# A three-helix binder on an abortive infection protein-like domain

The surface we are looking at is mostly helical, with nonpolar side chains running between charged ones. It belongs to an abortive infection protein-like C-terminal domain-containing protein from Alphaproteobacteria, and a 73-residue minibinder lies across it.

The target: MSLEDTVKRLGLSGVDTEIRRALSQVETDPHAAAQYAANVLEATLKAYLEKKKETFNSNDTLSDLWKTASGLIGLRPVDWDNKDLKKIASGLNNIVDGIMHLRNKKSTAHGRSEEEIRNFVIKPRHARLAIHSAHTVSAYILELM

The starting binder: MSEREIRRILSEPVEKKVEEVERLIKKGEATPEALERVAEEARKEFRKITSNEALVIVAMLMLSIAVRRLLSQ

In silico complex, binder last:
């Protein structure tokens, strides 16, 4: 049995425990579960920027953090020459942007119906996708530290 | 979540657990059971430092990545 297979089979139980806790909330509170996904990504970006000695404010939005970090990492579409890699980078940026908006608790705009506000409600499957996406992006970024 | 909180949990506490695993590897004692104990201990320690669930998972991810690298050497 290879060393890599041993590590995979062992997995760090703490990581699995925290992921399972987040996923257990998707049925009862999909919005809170999606908020967790955004929080993981935000914590990852702050950890990355701290390691790179970049300045950020405690009030910086996830968008602010992503703009700074993605430029440093080289994950913006403009950072790549290959057309297919640009598509991958563009998709990644859309995923991050979508996670930001899922957490968004912006106040109701004047004139909007309650039904229009409820159109921002997500289903469990959406929250699960957001959690897995945030974990994948975060693991990639943390491996670059 | 503040810059100070991130520094507090992600640099020193994570680093100390990585060093503990490194010592186990050097002694030939990095068994599956030993690594699981370190991971569970780390998770409990991180939760004492912060109630922020996202920060705990980031710290655990960093530990997991570092352990994988040590075991790949």
């Amino acid at each position: 049995m290879s060393l890599e297979d041993t590590v995979k089979r062992l997995g760090l139980s703490g990581v699995d425990t925290e992921i399972r806790r987040a996923l257990s909330q998707v049925e009862t509170d999909p919005h809170a579960a999606a908020q967790y996904a955004a929080n993981v990504l935000e914590a990852t970006l702050k950890a990355y920027l701290e390691k790179k000695k970049e300045t950020f404010n405690s009030n910086d939005t996830l968008s602010d953090l992503w703009k700074t970090a993605s430029g440093l990492i080289g994950l913006r579409p403009v950072d790549w020459d290959n057309k297919d890699l640009k598509k991958i980078a563009s998709g990644l940026n859309n995923i991050v942007d979508g996670i930001m908006h899922l957490r968004n608790k912006k106040s109701t705009a004047h004139g909007r119906s309650e039904e229009e506000i409820r159109n921002f409600v997500i289903k469990p499957r959406h929250a699960r996708l957001a959690i897995h996406s945030a974990h994948t992006v975060s693991a990639y970024i943390l491996e670059l530290m | 979540m503040s810059e100070r909180e991130i520094r507090r949990i992600l640099s020193e506490p994570v680093e100390k657990k990585v060093e503990e695993v490194e010592r186990l590897i050097k002694k030939g004692e990095a068994t599956p059971e030993a690594l699981e104990r370190v991971a569970e201990e780390a998770r409990k320690e991180f939760r004492k430092i912060t109630s922020n669930e996202a920060l705990v998972i980031v710290a655990m991810l960093m530990l997991s990545i570092a352990v994988r690298r040590l075991l790949s050497q």

All structures and outcomes here are computed predictions, unverified by experiment. Each step makes substitutions in the binder and is compared with the best design so far, the reference.

## Near the target's C-terminus

Carrying Leu10 to Trp and Met62 to Phe, the binder is predicted to bind better than the starting design. Position 10 keeps the target's Ala47, position 62 keeps its Leu142, and both rings now reach its Met145. Covering that nonpolar side chain may help, though we cannot credit either substitution alone. This becomes the reference.

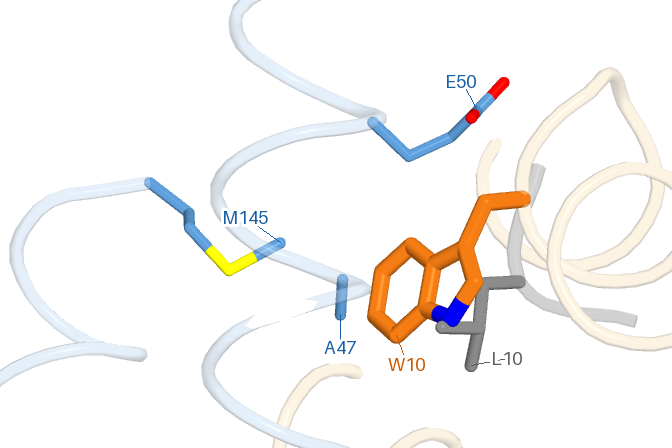
Leu10 to Trp beside the target's Ala47, Glu50 and Met145, with the old side chain gray, the new one orange and target residues blue. Here and below, any dashes link polar atoms that lie close in one sampled model; the text counts only contacts that most of the models share.

After Trp10 to Leu, Ser11 to Phe and Glu53 to Pro, we expect a gain in affinity. Leu10 gives up Met145 and only grazes Ala47. But where Ser11 had no steady partner, Phe11 lies against the target's Ala47, Glu50, Lys51 and Met145. Glu53 hardly reached the target's Arg21, while Pro53 rests on its Tyr36. Both new rings plausibly bury more surface, and all three substitutions carry forward.

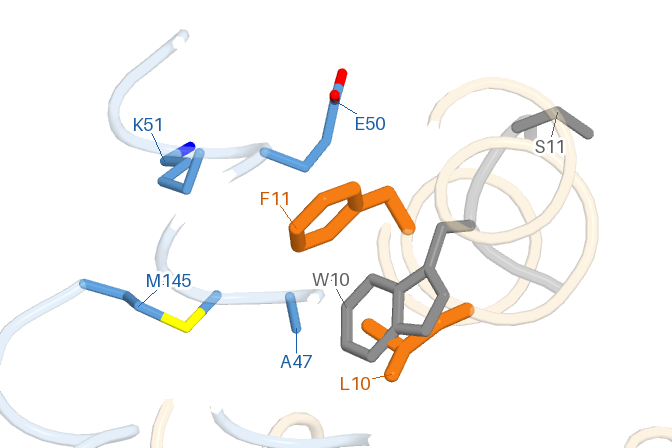
Ser11 to Phe and Trp10 to Leu near target Ala47, Glu50, Lys51 and Met145, with the old binder overlaid on the new pose.

## The middle helix and its neighbours

According to the prediction, Ala39 to Ser, Arg47 to Tyr and Ile57 to Tyr make the binder worse at holding the target. Ser39 trades the target's Leu12 for Leu10, hydrogen bonding to its backbone. Tyr57 leaves the target's Tyr36, reaches Ile19 and hydrogen bonds to His135. Tyr47 replaces a salt bridge to the target's Glu18 with a hydrogen bond. The new bonds may not repay the lost charge pairing.

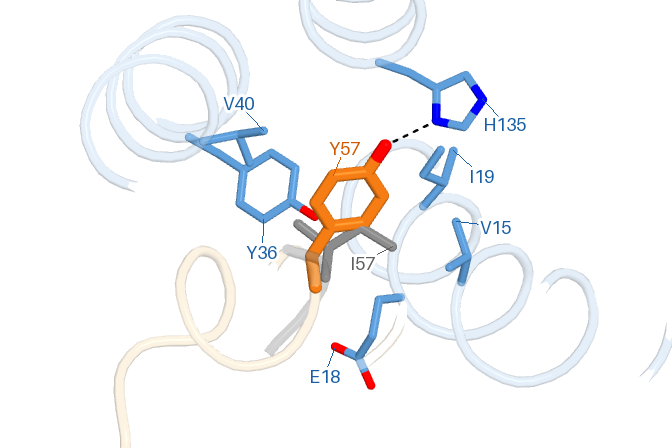
Ile57 to Tyr among target Val15, Glu18, Ile19, Tyr36, Val40 and His135.

So, the variant with Glu3 to Leu and Ala39 to Asn versus the reference: it is predicted to bind far more weakly. Glu3 lay against the target's Phe56 and Glu50, despite sharing the latter's charge, and Ala39 touched its Leu12. The variant has no reliable placement, so contacts cannot tell us why.

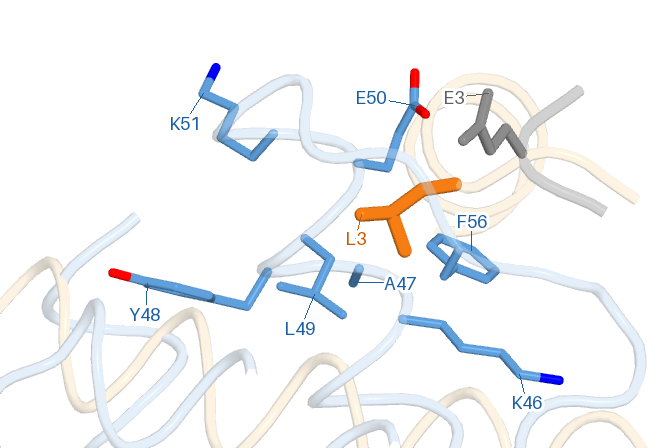
Glu3 to Leu near target Glu50 and Phe56, with the variant overlaid on the earlier pose.

Carrying Glu36 to Tyr and Leu55 to Met, the binder is about unchanged in predicted binding. Tyr36 loses the glutamate's hydrogen bonds to the target's Ser13, and Met55, like the leucine, just brushes its Ala43. Those bonds appear dispensable. We keep the reference.

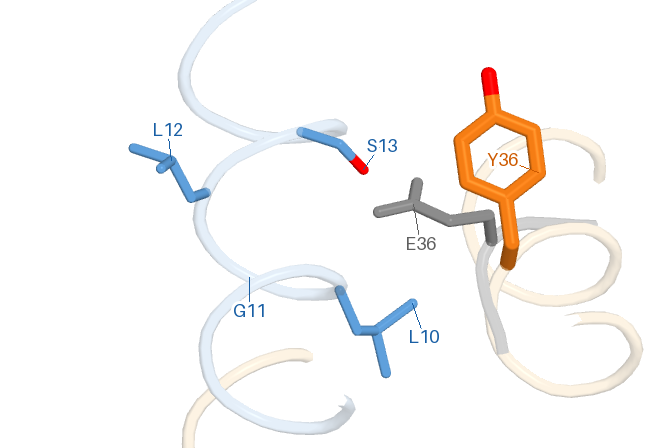
Glu36 to Tyr beside target Leu10 and Ser13.

After Arg47 to Glu and Val58 to Tyr, we expect a large loss in affinity. No dependable complex emerges, so we can only infer. Glu47 would face the target's Glu18 with a like charge where there was a salt bridge, and tyrosine may be too bulky for valine's place against its Leu142.

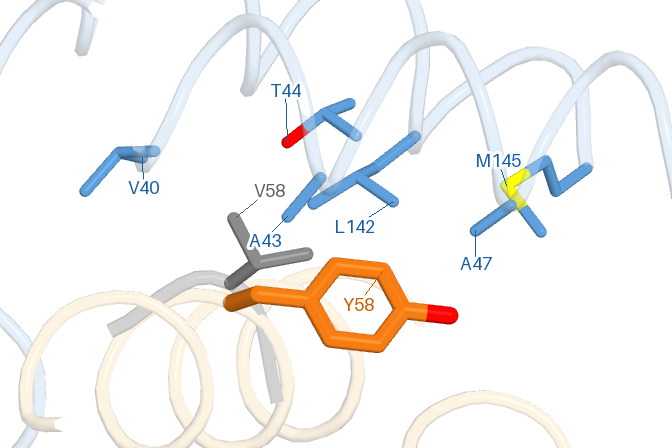
Val58 to Tyr among target Val40, Ala43, Thr44 and Leu142.

## Around the target's Tyr36 and Glu18

According to the prediction, Pro53 to Leu alone makes the binder far worse at holding the target. Proline rested on the target's Tyr36, and with leucine the binder finds no convincing position. Being nonpolar is apparently not enough. Proline's compact ring may both fit here and steady the start of the third helix.

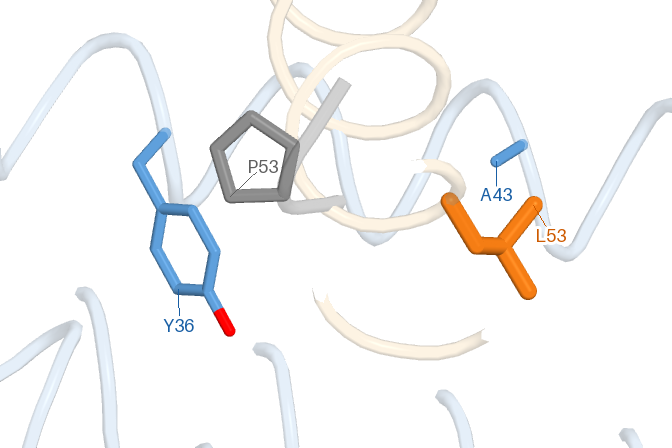
Pro53 to Leu near target Tyr36 and Ala43, with the variant overlaid on the earlier pose.

Now the variant with Arg43 to Trp, Leu61 to Ala and Arg68 to Lys: its predicted binding is much weaker. Trp43 still touches the target's Glu18, but loses the salt bridge and its contact with Gly14 and Thr17. Ala61 scarcely reaches the target's Leu142. Lys68, though positive, does not keep arginine's bridge to the target's Glu143. Any of these losses could contribute.

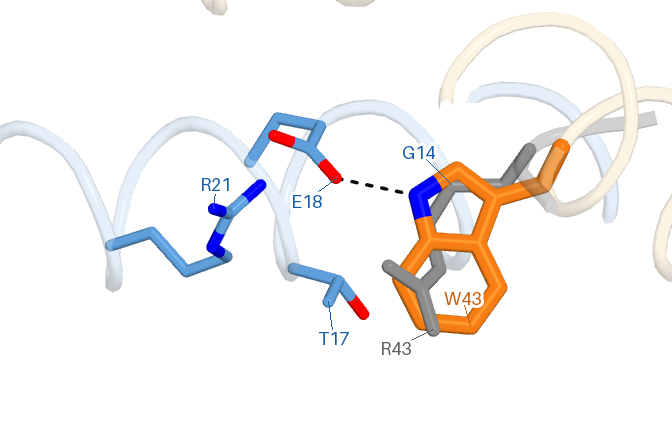
Arg43 to Trp beside target Gly14, Thr17, Glu18 and Arg21.

Carrying Arg43 to Gln, Ser64 to Ala and Arg69 to Ile, the binder is predicted to be severely impaired. The arginines paired with the target's Glu18 and Glu143, and Ser64 touched its Leu12. The variant cannot be placed with confidence, but neutral replacements could not restore those salt bridges.

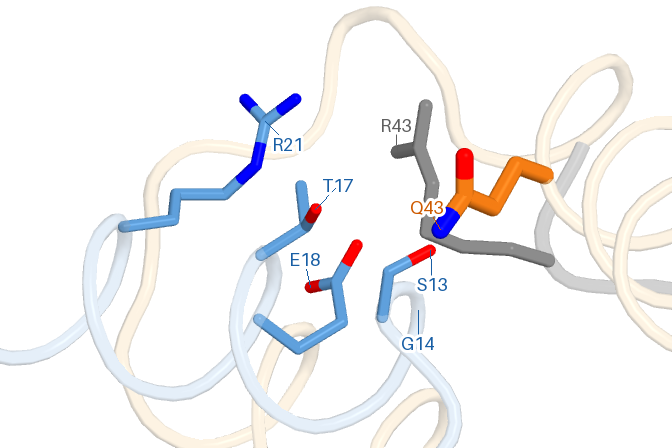
Arg43 to Gln near target Thr17, Glu18 and Arg21, with the variant overlaid on the earlier pose.

After Ala54 to Met, the model shows a steep loss in affinity. Alanine nestled against the target's Tyr36, Asn39 and Val40. Methionine loses Asn39, and the binder's Ile57 comes away from Tyr36. The site probably has room only for a small side chain.

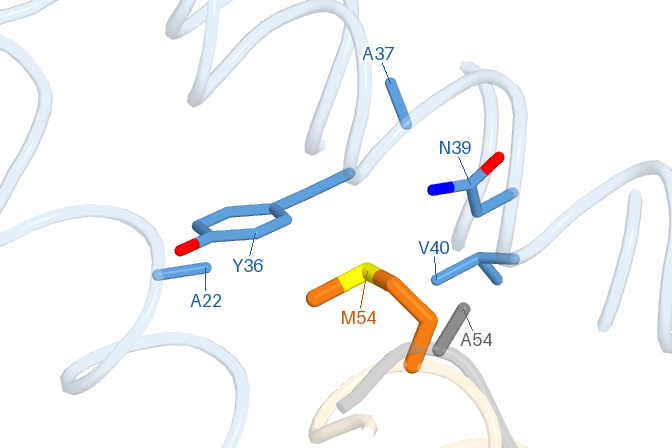
Ala54 to Met among target Tyr36, Asn39 and Val40.

According to the prediction, Arg47 to Trp with Pro53 to Val leaves the binder far worse at holding the target. Its position becomes uncertain. The salt bridge to the target's Glu18 and the proline on its Tyr36 are removed together, so we cannot divide the cost.

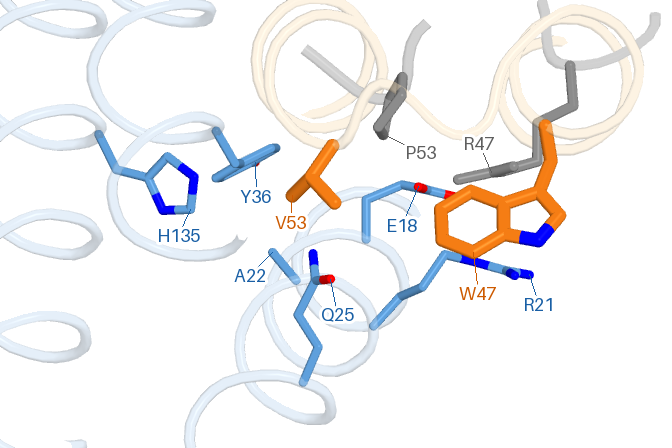
Arg47 to Trp and Pro53 to Val near target Glu18, Arg21 and Tyr36, with the variant overlaid on the earlier pose.

## Along the first and third helices

So, Arg7 to Gln, Leu55 to Ile and Met60 to Gln versus the reference: the variant is expected to bind far more weakly. Gln7 loses the salt bridge to the target's Glu50, Ile55 still skims its Ala43, and Gln60 stays against its Gly14. A polar amide may suit that spot less than methionine, but the contacts do not clearly explain so large a drop.

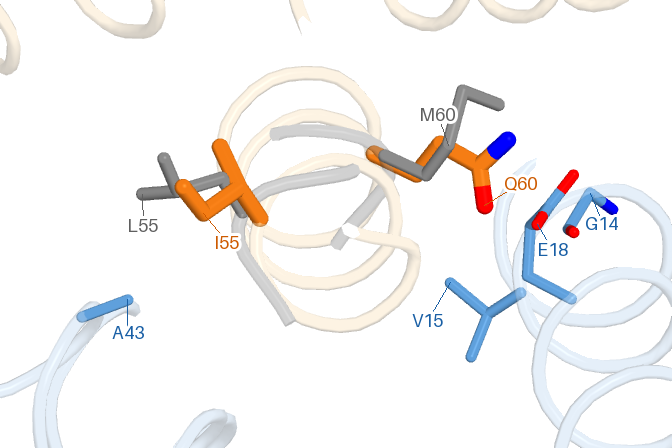
Met60 to Gln and Leu55 to Ile near target Gly14, Val15, Glu18 and Ala43.

Carrying Phe11 to Ser, the binder is greatly impaired in predicted binding. The ring covered the target's Ala47, Met145, Glu50 and Lys51, while serine holds none of them steadily. This step isolates position 11, and suggests that covering this patch matters a great deal.

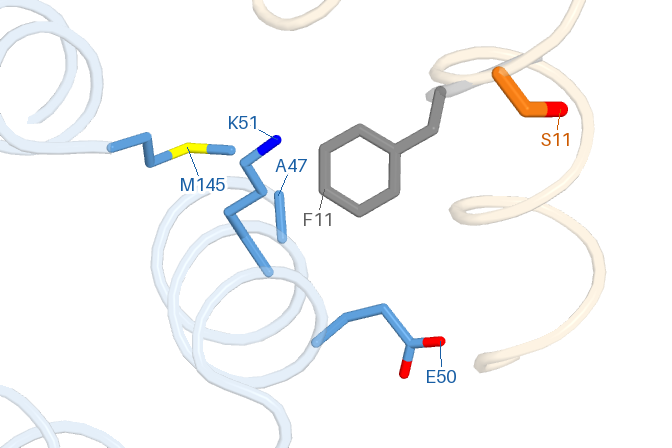
Phe11 to Ser beside target Ala47, Glu50, Lys51 and Met145.

After Phe62 to Met, we expect a gain in affinity. Phenylalanine touched the target's Met145, and methionine returns to its Leu142. With the binder's Phe11 already covering Met145, a flexible chain on Leu142 may be more useful than another ring. This is our new reference.

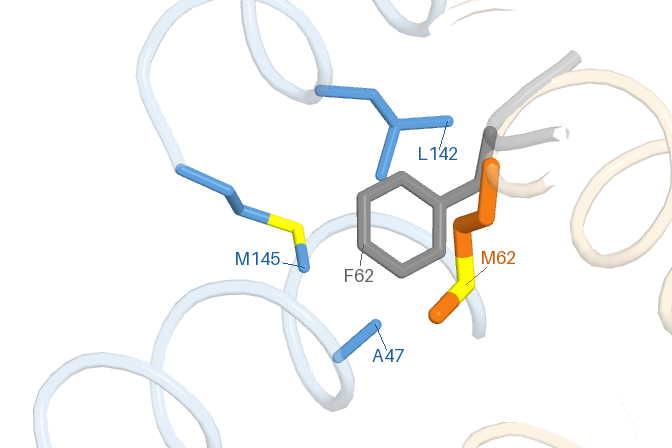
Phe62 to Met near target Ala47, Leu142 and Met145.

According to the prediction, Glu3 to Gln, Ile6 to Asp and Met62 to Ile make the binder worse at holding the target. Gln3 loses contact with the target's Phe56, including a backbone hydrogen bond. Asp6 gives up isoleucine's contact with the target's Lys46 and Glu50, while Ile62 keeps Leu142. The first helix may have loosened its grip.

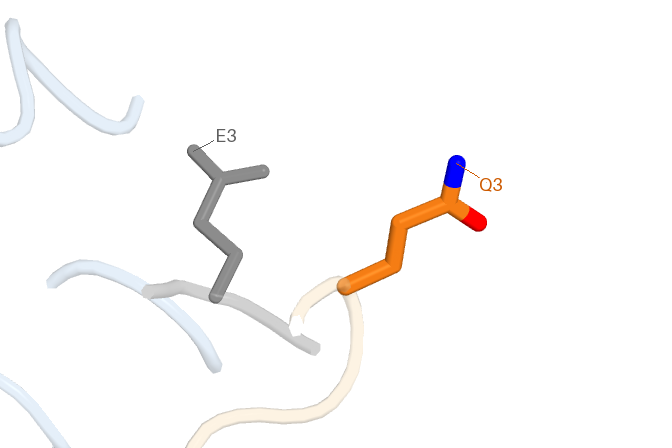
Glu3 to Gln, with the old binder overlaid on the new pose and no target residue near enough to draw.

Now Ala54 to Thr, Val58 to Leu and Arg69 to His versus the reference: predicted binding is far weaker. The model settles on no trustworthy arrangement. Larger side chains may crowd the target's Tyr36, Val40 and Leu142, and histidine may not reproduce arginine's hydrogen bond to the backbone of its Glu143.

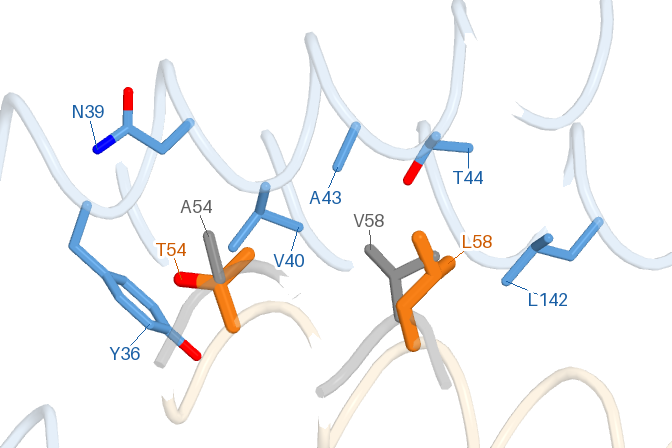
Ala54 to Thr and Val58 to Leu among target Tyr36, Asn39, Val40 and Leu142.

Carrying Ile6 to Val, Arg7 to Ala and Leu55 to His, the binder is predicted to bind about as before, so the reference stays. Val6 keeps the target's Lys46 and Glu50, and His55 remains at the fringe of its Ala43. Ala7 loses the Glu50 salt bridge, which suggests that this loss alone does not explain the earlier drop with Gln7.

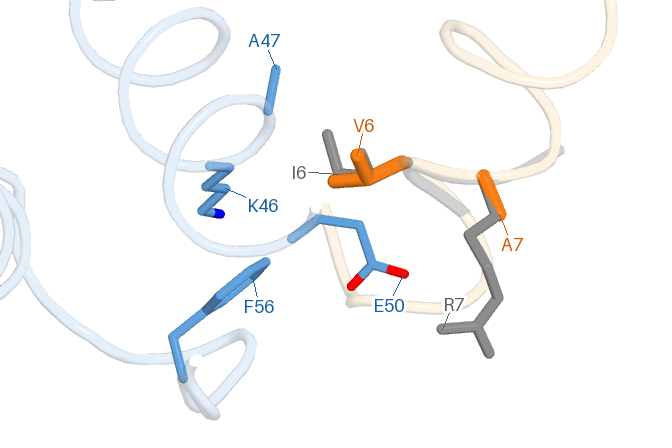
Ile6 to Val and Arg7 to Ala near target Lys46, Ala47, Glu50 and Phe56.

## The whole interface

The best design overall is the one reached with Phe62 to Met: MSEREIRRILFEPVEKKVEEVERLIKKGEATPEALERVAEEARKEFRKITSNPALVIVAMLMLSIAVRRLLSQ

It differs from the start only by Ser11 to Phe and Glu53 to Pro, yet is predicted to bind far better, with a confidently modelled interface.

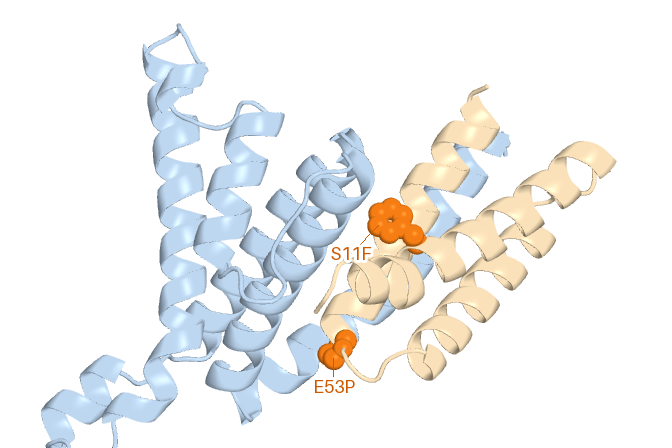
The final complex, target pale blue and binder pale orange, with side chains that differ from the start as orange spheres.

What does this target want? The predictions favor an aromatic ring at binder position 11, over the target's Ala47 and Met145. They favor proline at 53 and a small alanine at 54 against its Tyr36, and methionine over phenylalanine at 62 against its Leu142. Single substitutions support each of these choices.

With less certainty, since substitutions came in groups, they favor keeping the binder's nonpolar Ile57, Val58, Met60 and Leu61, and an aliphatic side chain at 6. They also favor arginines at 43 and 47 facing the target's Glu18, and at 68 and 69 facing its Glu143. Binder positions 36 and 55 look tolerant, and the salt bridge from 7 looks optional. The predictions argue against shrinking Phe11 to serine, replacing Pro53, adding bulk at 54 or 58, and removing the positive charges opposite the target's Glu18.